Engineer: The target is small ribosomal subunit protein bS6.

Target sequence: MDRKYEMVYILNPTLSDEELAAVTERIKTNVENTSATIDNVDDWGRKRLAYEIDDQKEGNYTVMSFSADAEAPKEIERLMKITDGVMRFLIVRQPA

Starting minibinder: HLEDAYAELAKYPKEELVEVSKEIIKEYYEAAGGMKEEAKKDLKFFFGIFLPRLILGEKAEPYTPDSEDKEAKEAVEELFKVIDELF

Predicted starting complex, target first:
């Protein structure tokens, strides 16, 4: 049975709007190439970070919800780790 | 791993969230081994995003130093102090 997950990721704020869109599309494609189905992608825009990441005090936050089997988050995590422009990300299972 | 932590915390009443979160922090610290600096960042990232949602509702914005809701801000900052003291 599929589970509902959420991924929050922060993109490097020095990326241009075109680069942000391209990285976001690459992430969507990578997620869809796993067993996951993307339910929603919400761009929260530039936000001040609670702590500095890669010498940046801000970052572009995106929230993606997806449905997948329990094995997909590990593969998605692997793909996020090798995606240029992603400063940090986290995948959590959503409450029932 | 923090993958299941959000769903687990959602089962608790709001007034218990900070204390239950401290238990999660301690467990994550003990499991981190040589990756303590990354574990510290993971915990702050997690609680900065999800504790406000548990307190204020699922559309709550993540914690920042400029957050206006004092209840959620103080709860996150208390956990950040615990994280800093432990790590």
């Amino acid at each position: 049975m599929d589970r509902k997950y959420e991924m929050v990721y922060i993109l490097n704020p020095t990326l241009s709007d075109e680069e942000l869109a391209a990285v976001t599309e690459r992430i969507k494609t990578n997620v869809e190439n796993t067993s996951a189905t993307i339910d929603n992608v919400d761009d929260w825009g530039r936000k001040r970070l609670a702590y500095e990441i890669d010498d940046q005090k801000e970052g572009n936050y995106t929230v993606m919800s997806f449905s997948a089997d329990a094995e997909a988050p590990k593969e998605i995590e692997r793909l996020m780790k090798i995606t240029d422009g992603v400063m940090r990300f986290l995948i959590v299972r959503q409450p029932a | 791993h923090l993958e299941d932590a959000y769903a687990e915390l959602a089962k608790y009443p709001k007034e218990e969230l900070v204390e239950v979160s401290k238990e999660i922090i301690k467990e994550y610290y003990e499991a981190a081994g040589g990756m303590k600096e990354e574990a510290k960042k993971d915990l702050k990232f997690f609680f900065g995003i999800f504790l406000p949602r548990l307190i204020l509702g699922e559309k709550a914005e993540p914690y920042t130093p400029d957050s206006e809701d004092k209840e959620a801000k103080e709860a996150v900052e208390e956990l950040f102090k615990v994280i800093d003291e432990l790590f």

Analyst: All structures and outcomes here are model predictions, so experiments might show something different.

Engineer: Explain what E3N, Y6W, R53L and P62M do to binding.

Analyst: They are predicted to impair it severely. In the parent, the best design so far, binder Arg53 forms a salt bridge with target Glu6, and binder Tyr6 rests against target Val92 and Pro95. Leucine cannot keep that bridge, but the variant has no reliable placement, leaving the cause uncertain.

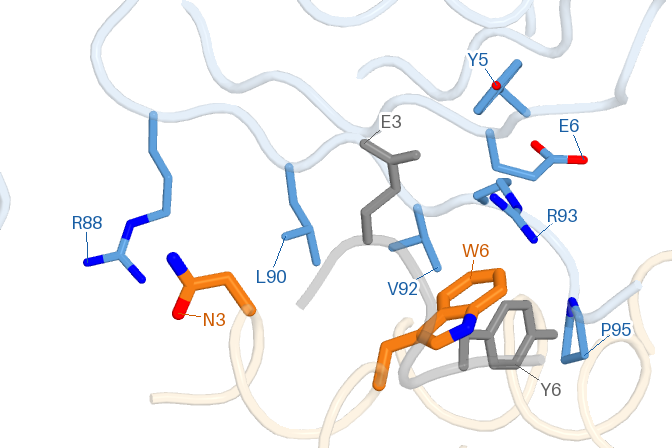
Y6W and E3N near target Tyr5, Val92 and Pro95, with old side chains gray, new ones orange and target residues blue. The close-ups each come from a single predicted structure, whose polar contacts are dashed; the text counts only contacts that most of the models share.

Engineer: Weaker or stronger: the binder with K41Q, D42Y, F46Y and F50I?

Analyst: Weaker, as modelled. Target Arg88 loses its salt bridges to binder Asp42 and Glu38. Binder Ile50 only grazes target Val92, where phenylalanine packed against both Val92 and Glu6. Either loss could matter.

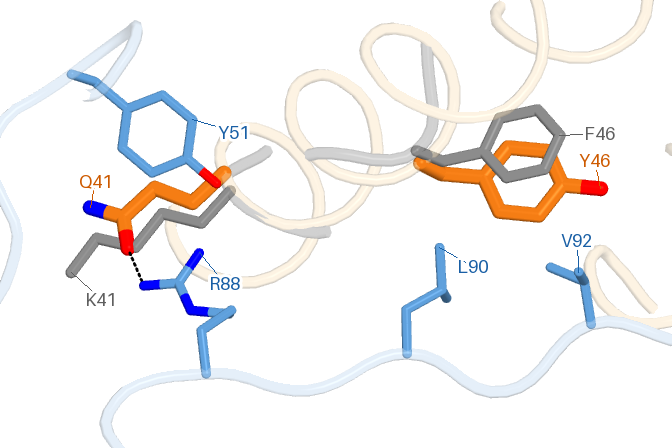
K41Q and F46Y near target Tyr51, Arg88, Leu90 and Val92.

Engineer: If built, would a variant with E8K, L56P, P62E and P65S beat the parent?

Analyst: Probably not; it is predicted to fall short. Binder Glu62 keeps proline's contact with target Trp44 but loses target Tyr61. Binder position 56 has no lasting target contact, though proline there may distort helix 3.

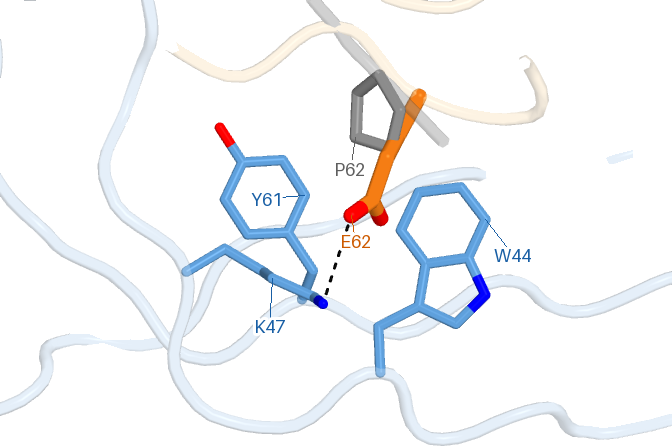
P62E near target Trp44, Lys47 and Tyr61.

Engineer: Does K41D push affinity up or down?

Analyst: Neither direction, the predictions suggest. Binder Asp41 replaces a like-charge encounter with target Arg88 by a salt bridge, but binder Glu38 loses its own bridge there. The changes may cancel.

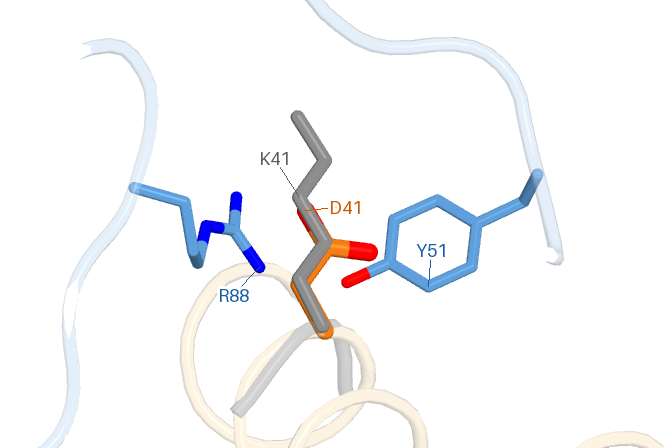
K41D beside target Tyr51 and Arg88.

Engineer: What do A10G, K41A, I49H and D66R do to binding?

Analyst: They weaken predicted binding. Binder His49 adds a hydrogen bond to target Glu6, but the binder's smaller Gly10 and Ala41 hardly reach their former partners. D66R also removes a salt bridge to target Arg48. The losses seem to outweigh the gain.

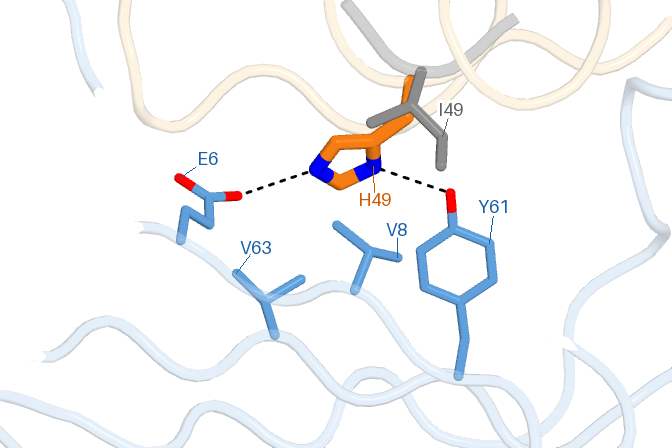
I49H near target Glu6 and Val8.

Engineer: After F50Y, how well does this binder bind?

Analyst: Better than before, by prediction, and this becomes the parent. Binder Tyr50 keeps the ring's packing against target Glu6 and Val92, reaches target Leu90, and hydrogen-bonds to that same glutamate. Tyrosine seems suited to this boundary: its ring covers nonpolar surface while its hydroxyl can serve the neighboring acid.

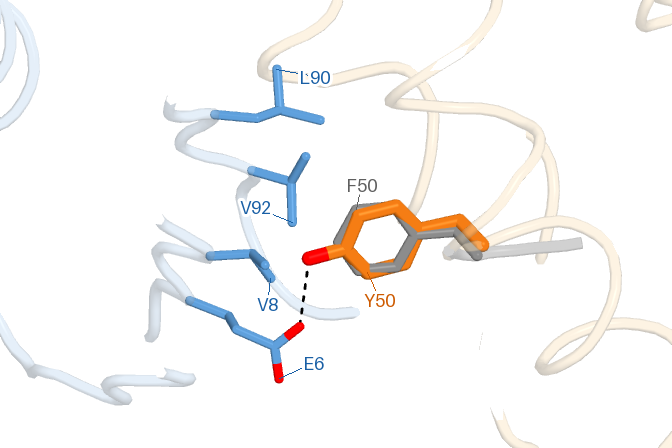
F50Y among target Glu6, Val8, Leu90 and Val92.

Engineer: Explain the effect of A7K, F45R, F46L and R53Q.

Analyst: They greatly impair modelled binding, leaving no dependable pose. The parent's Phe45 and Phe46 cover target Val8, Ile10, Phe89, Leu90 and Val92. Putting a charge on that hydrophobic patch is plausibly costly, as is removing binder Arg53's salt bridge.

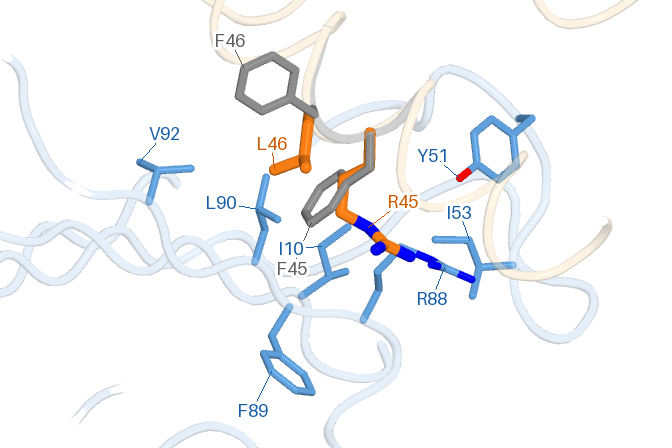
F45R and F46L, overlaid on the parent's pose, near target Ile10, Phe89 and Leu90.

Engineer: Weaker or stronger with E38Q, D42E, Y50V and E61Q?

Analyst: Far weaker, the predictions say. Binder positions 38 and 42 both lose their bridges to target Arg88, although Glu42 remains acidic. Binder Val50, short and without a hydroxyl, keeps none of tyrosine's contacts. This round cannot apportion the damage.

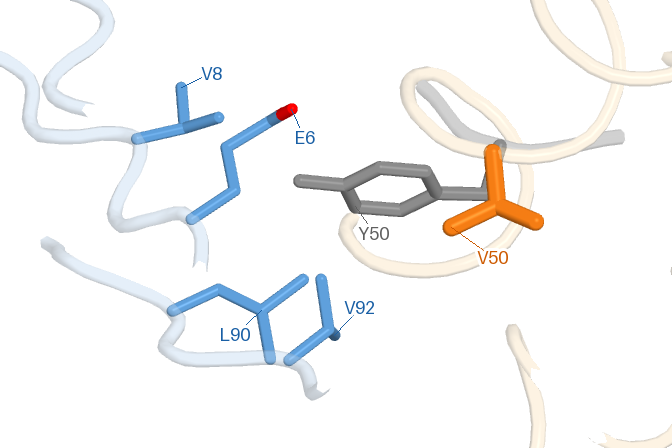
Y50V near target Glu6, Leu90 and Val92.

Engineer: Would a variant with E3Q, Y6R, A7Y and K41E outdo the parent?

Analyst: Probably not; its computed binding is weaker. Binder Arg6 and Glu41 gain salt bridges to target Glu6 and Arg88, respectively. However, binder Asp4 and Glu38 lose theirs, and binder Phe45 leaves target Val8. New contacts can come at the expense of existing ones.

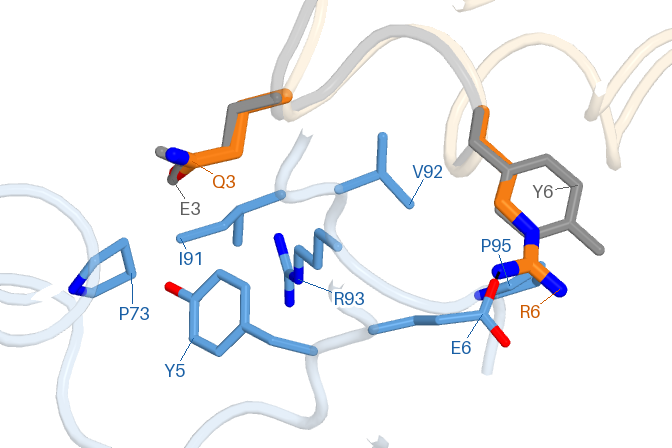
E3Q and Y6R near target Tyr5, Glu6, Pro73 and Val92.

Engineer: In your view, do E3L, E15S, F45M and D66E move affinity up or down?

Analyst: Up, as predicted, and all four carry forward into the new parent. Binder Leu3 keeps the contact with target Tyr5 and the backbone hydrogen bond to target Arg93, while adding target Pro73, Ile91 and Val92. Binder Met45 covers the same residues as phenylalanine. Binder Ser15 makes no lasting contact, and D66E drops the bridge to target Arg48. Leucine's wider hydrophobic packing is a plausible explanation, but no mutation is isolated.

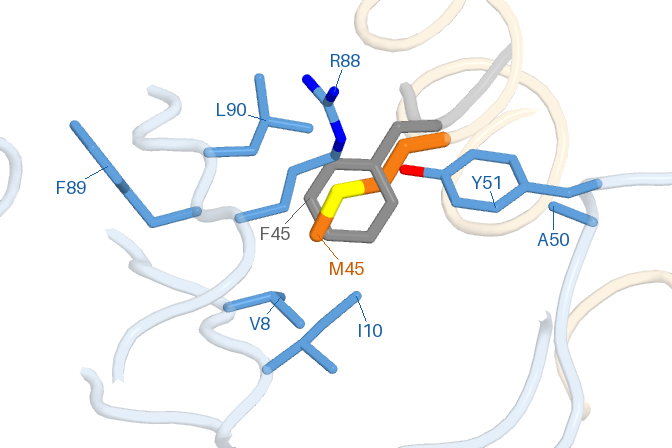
F45M against target Val8, Ile10, Phe89 and Leu90.

Engineer: What does T64S do to binding?

Analyst: Nothing notable; predicted binding holds steady. Binder Thr64 only brushes target Arg48, so serine probably gives up little by losing touch.

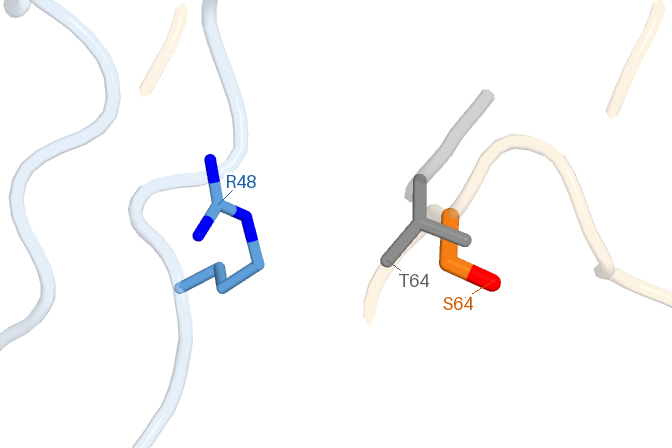
T64S near target Arg48.

Engineer: After E61R, how well does it bind?

Analyst: About as well as before, in the model. Binder position 61 bridges to target Lys47 in the starting design, but has no stable contact in this parent or the variant, which may explain why charge reversal is tolerated.

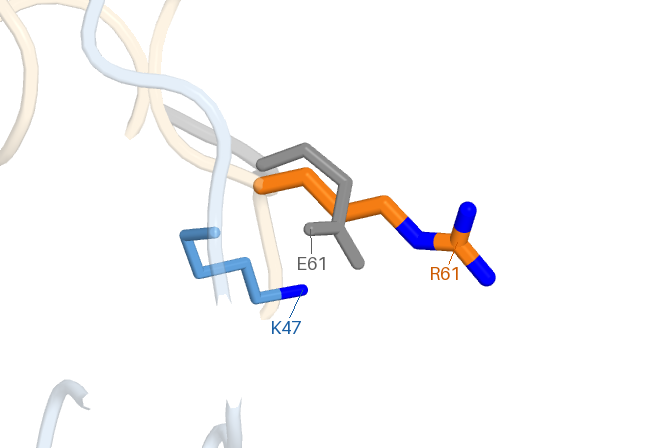
E61R near target Lys47.

Engineer: Explain what A72V does to binding.

Analyst: It leaves predicted binding unchanged. Neither alanine nor valine at this spot in binder helix 4 engages the target consistently.

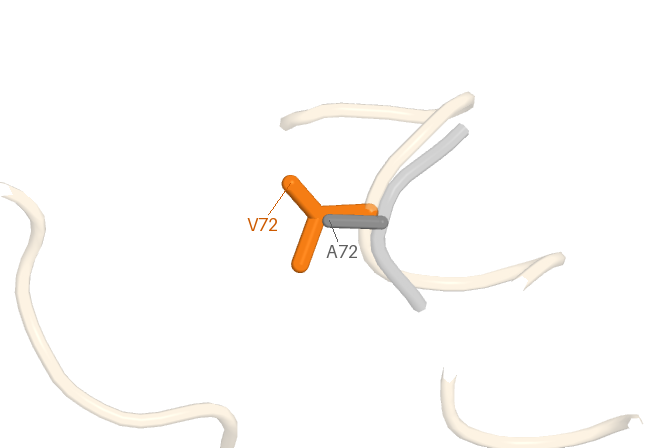
A72V, with no target residue close enough to draw.

Engineer: Weaker or stronger with A7K, K41Q, P62W and Y63I?

Analyst: Weaker, by prediction. Binder Trp62 adds packing against target Tyr61 and a hydrogen bond to target Arg48's backbone. Yet binder position 63 loses its backbone hydrogen bond with target Ala50, and binder Asp4 its bridge to target Arg93. The additions apparently fail to compensate.

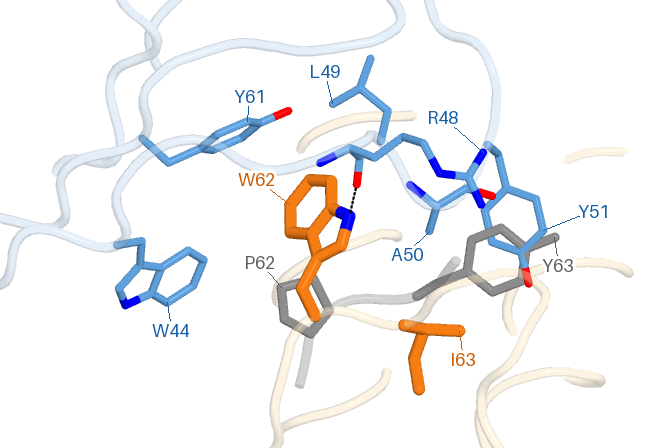
P62W and Y63I near target Trp44, Arg48, Ala50 and Tyr61.

Engineer: Assuming F80Y were built, would it beat the parent?

Analyst: Probably not; they are expected to be even. The ring in binder helix 4 trades target Ala50 for target Tyr51, with no hydrogen bond appearing for the added hydroxyl.

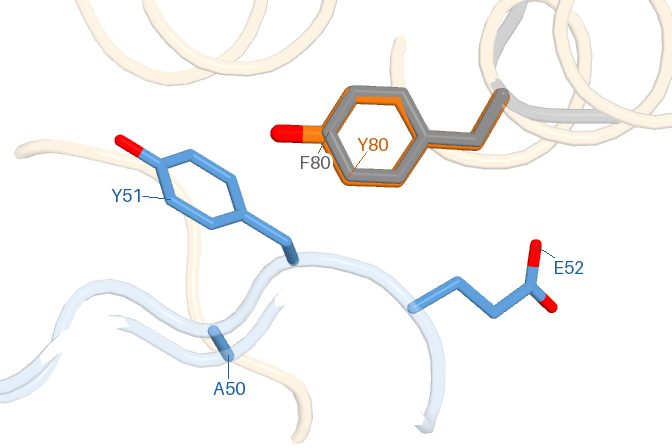
F80Y beside target Ala50 and Tyr51.

Engineer: Do L3K, D4E, Y6L and M45F push affinity up or down?

Analyst: Sharply down, as computed. The contacts don't explain it well: all four positions keep their partners, and binder Lys3 even adds a salt bridge to target Glu77. Binder Ala7 does lose target Arg93, and lysine may suit leucine's nonpolar surroundings poorly.

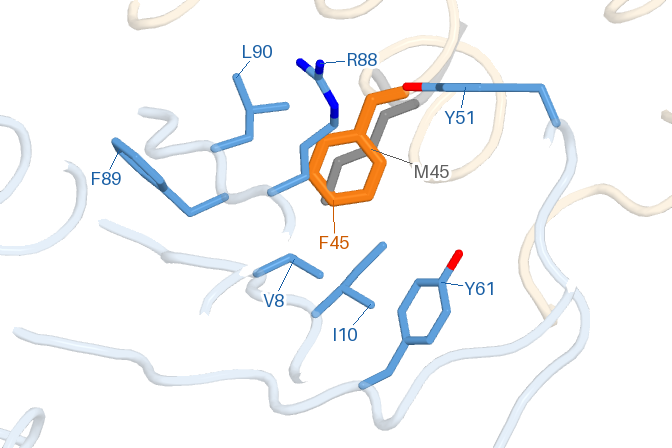
M45F against target Val8, Ile10, Phe89 and Leu90.

Engineer: What do L2V, Y6D, K41E and M45Y do to binding?

Analyst: They greatly weaken it in the model. Binder Tyr45 hydrogen-bonds to target Val8's backbone in place of methionine's packing there, and binder Asp6 puts a charge against nonpolar target Val92 and Pro95. Binder Val2 scarcely reaches target Leu90, while binder Glu41 takes over from Glu38 in bridging target Arg88. Poorer hydrophobic coverage may be responsible.

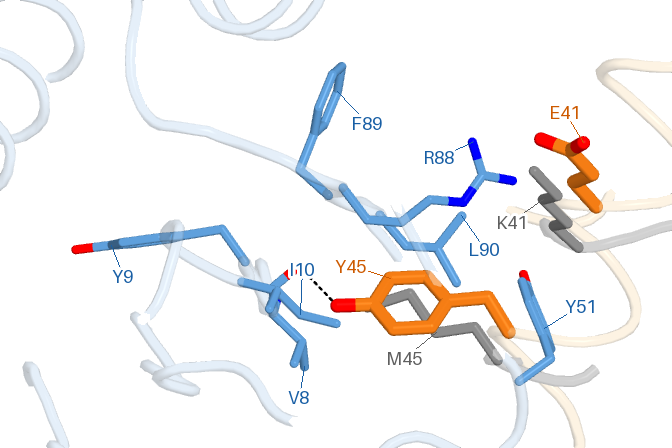
M45Y and K41E near target Val8, Ile10 and Arg88.

Engineer: After D4E alone, how well does it bind?

Analyst: It is expected to bind about as well as before. The longer acid keeps the salt bridge to target Arg93. That suggests the earlier drop involving D4E arose from its companion mutations or their combination.

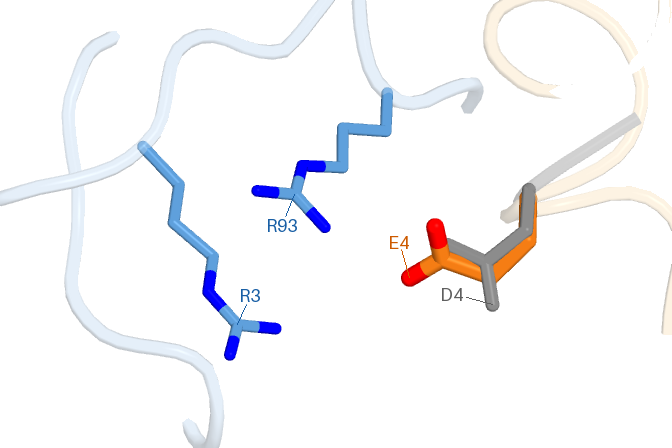
D4E near target Arg3 and Arg93.

Engineer: Explain what K44S does to binding.

Analyst: It leaves modelled binding essentially unchanged. Binder Lys44 only skims target Ala50 and Tyr51, and serine's contact with that tyrosine brings no evident benefit.

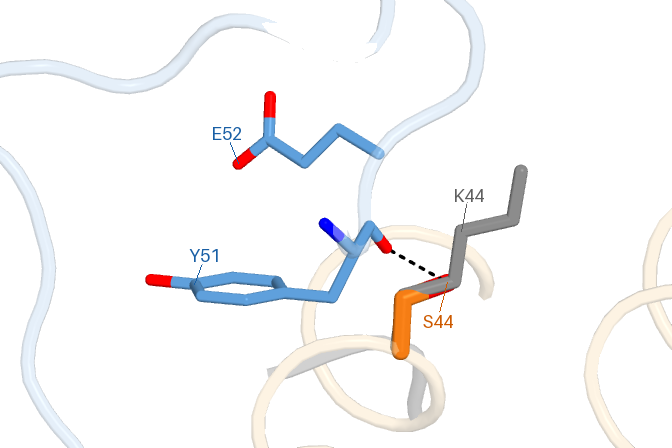
K44S beside target Tyr51 and Glu52.

Engineer: Which design comes out best?

Analyst: The one carrying F50Y plus E3L, E15S, F45M and D66E. It is predicted to bind far better than the start, with a confidently modelled interface.

Its sequence: HLLDAYAELAKYPKSELVEVSKEIIKEYYEAAGGMKEEAKKDLKMFFGIYLPRLILGEKAEPYTPESEDKEAKEAVEELFKVIDELF

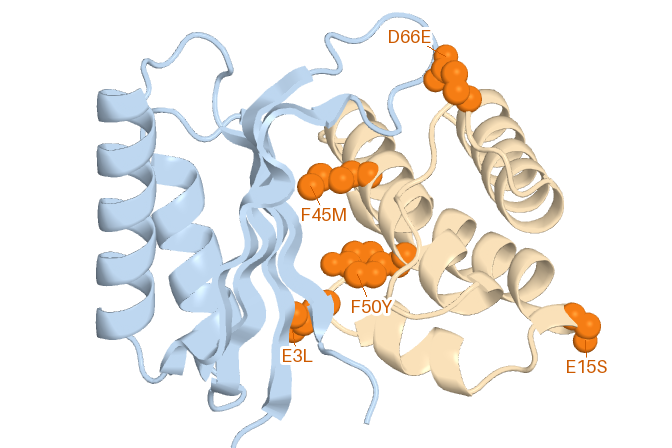
The final complex, with the target pale blue, the binder pale orange and side chains that differ from the start as orange spheres.

Engineer: What does this target want from a binder?

Analyst: The predictions favor hydrophobic coverage of its strands. Binder Met45, Phe46 and Ile49 cover the patch around target Val8, Ile10 and Leu90, while binder Leu3 and Tyr6 extend coverage toward target Ile91, Val92 and Pro95. The clearest single lesson is tyrosine at binder position 50, which combines packing with a hydrogen bond to target Glu6.

Around that core, they favor complementary charges: binder Glu38 and Asp42 for target Arg88, either acid at binder position 4 for target Arg93, and binder Arg53 for target Glu6. The best design also has backbone hydrogen bonds to target Arg93 and Ala50.

They disfavor combinations that put charges at binder positions 6 or 45, shrink Tyr50 or remove Arg53, though each such mutation comes with others. An extra acid at binder position 41 offers no predicted gain, nor do the single mutations at binder positions 44, 61, 64, 72 and 80.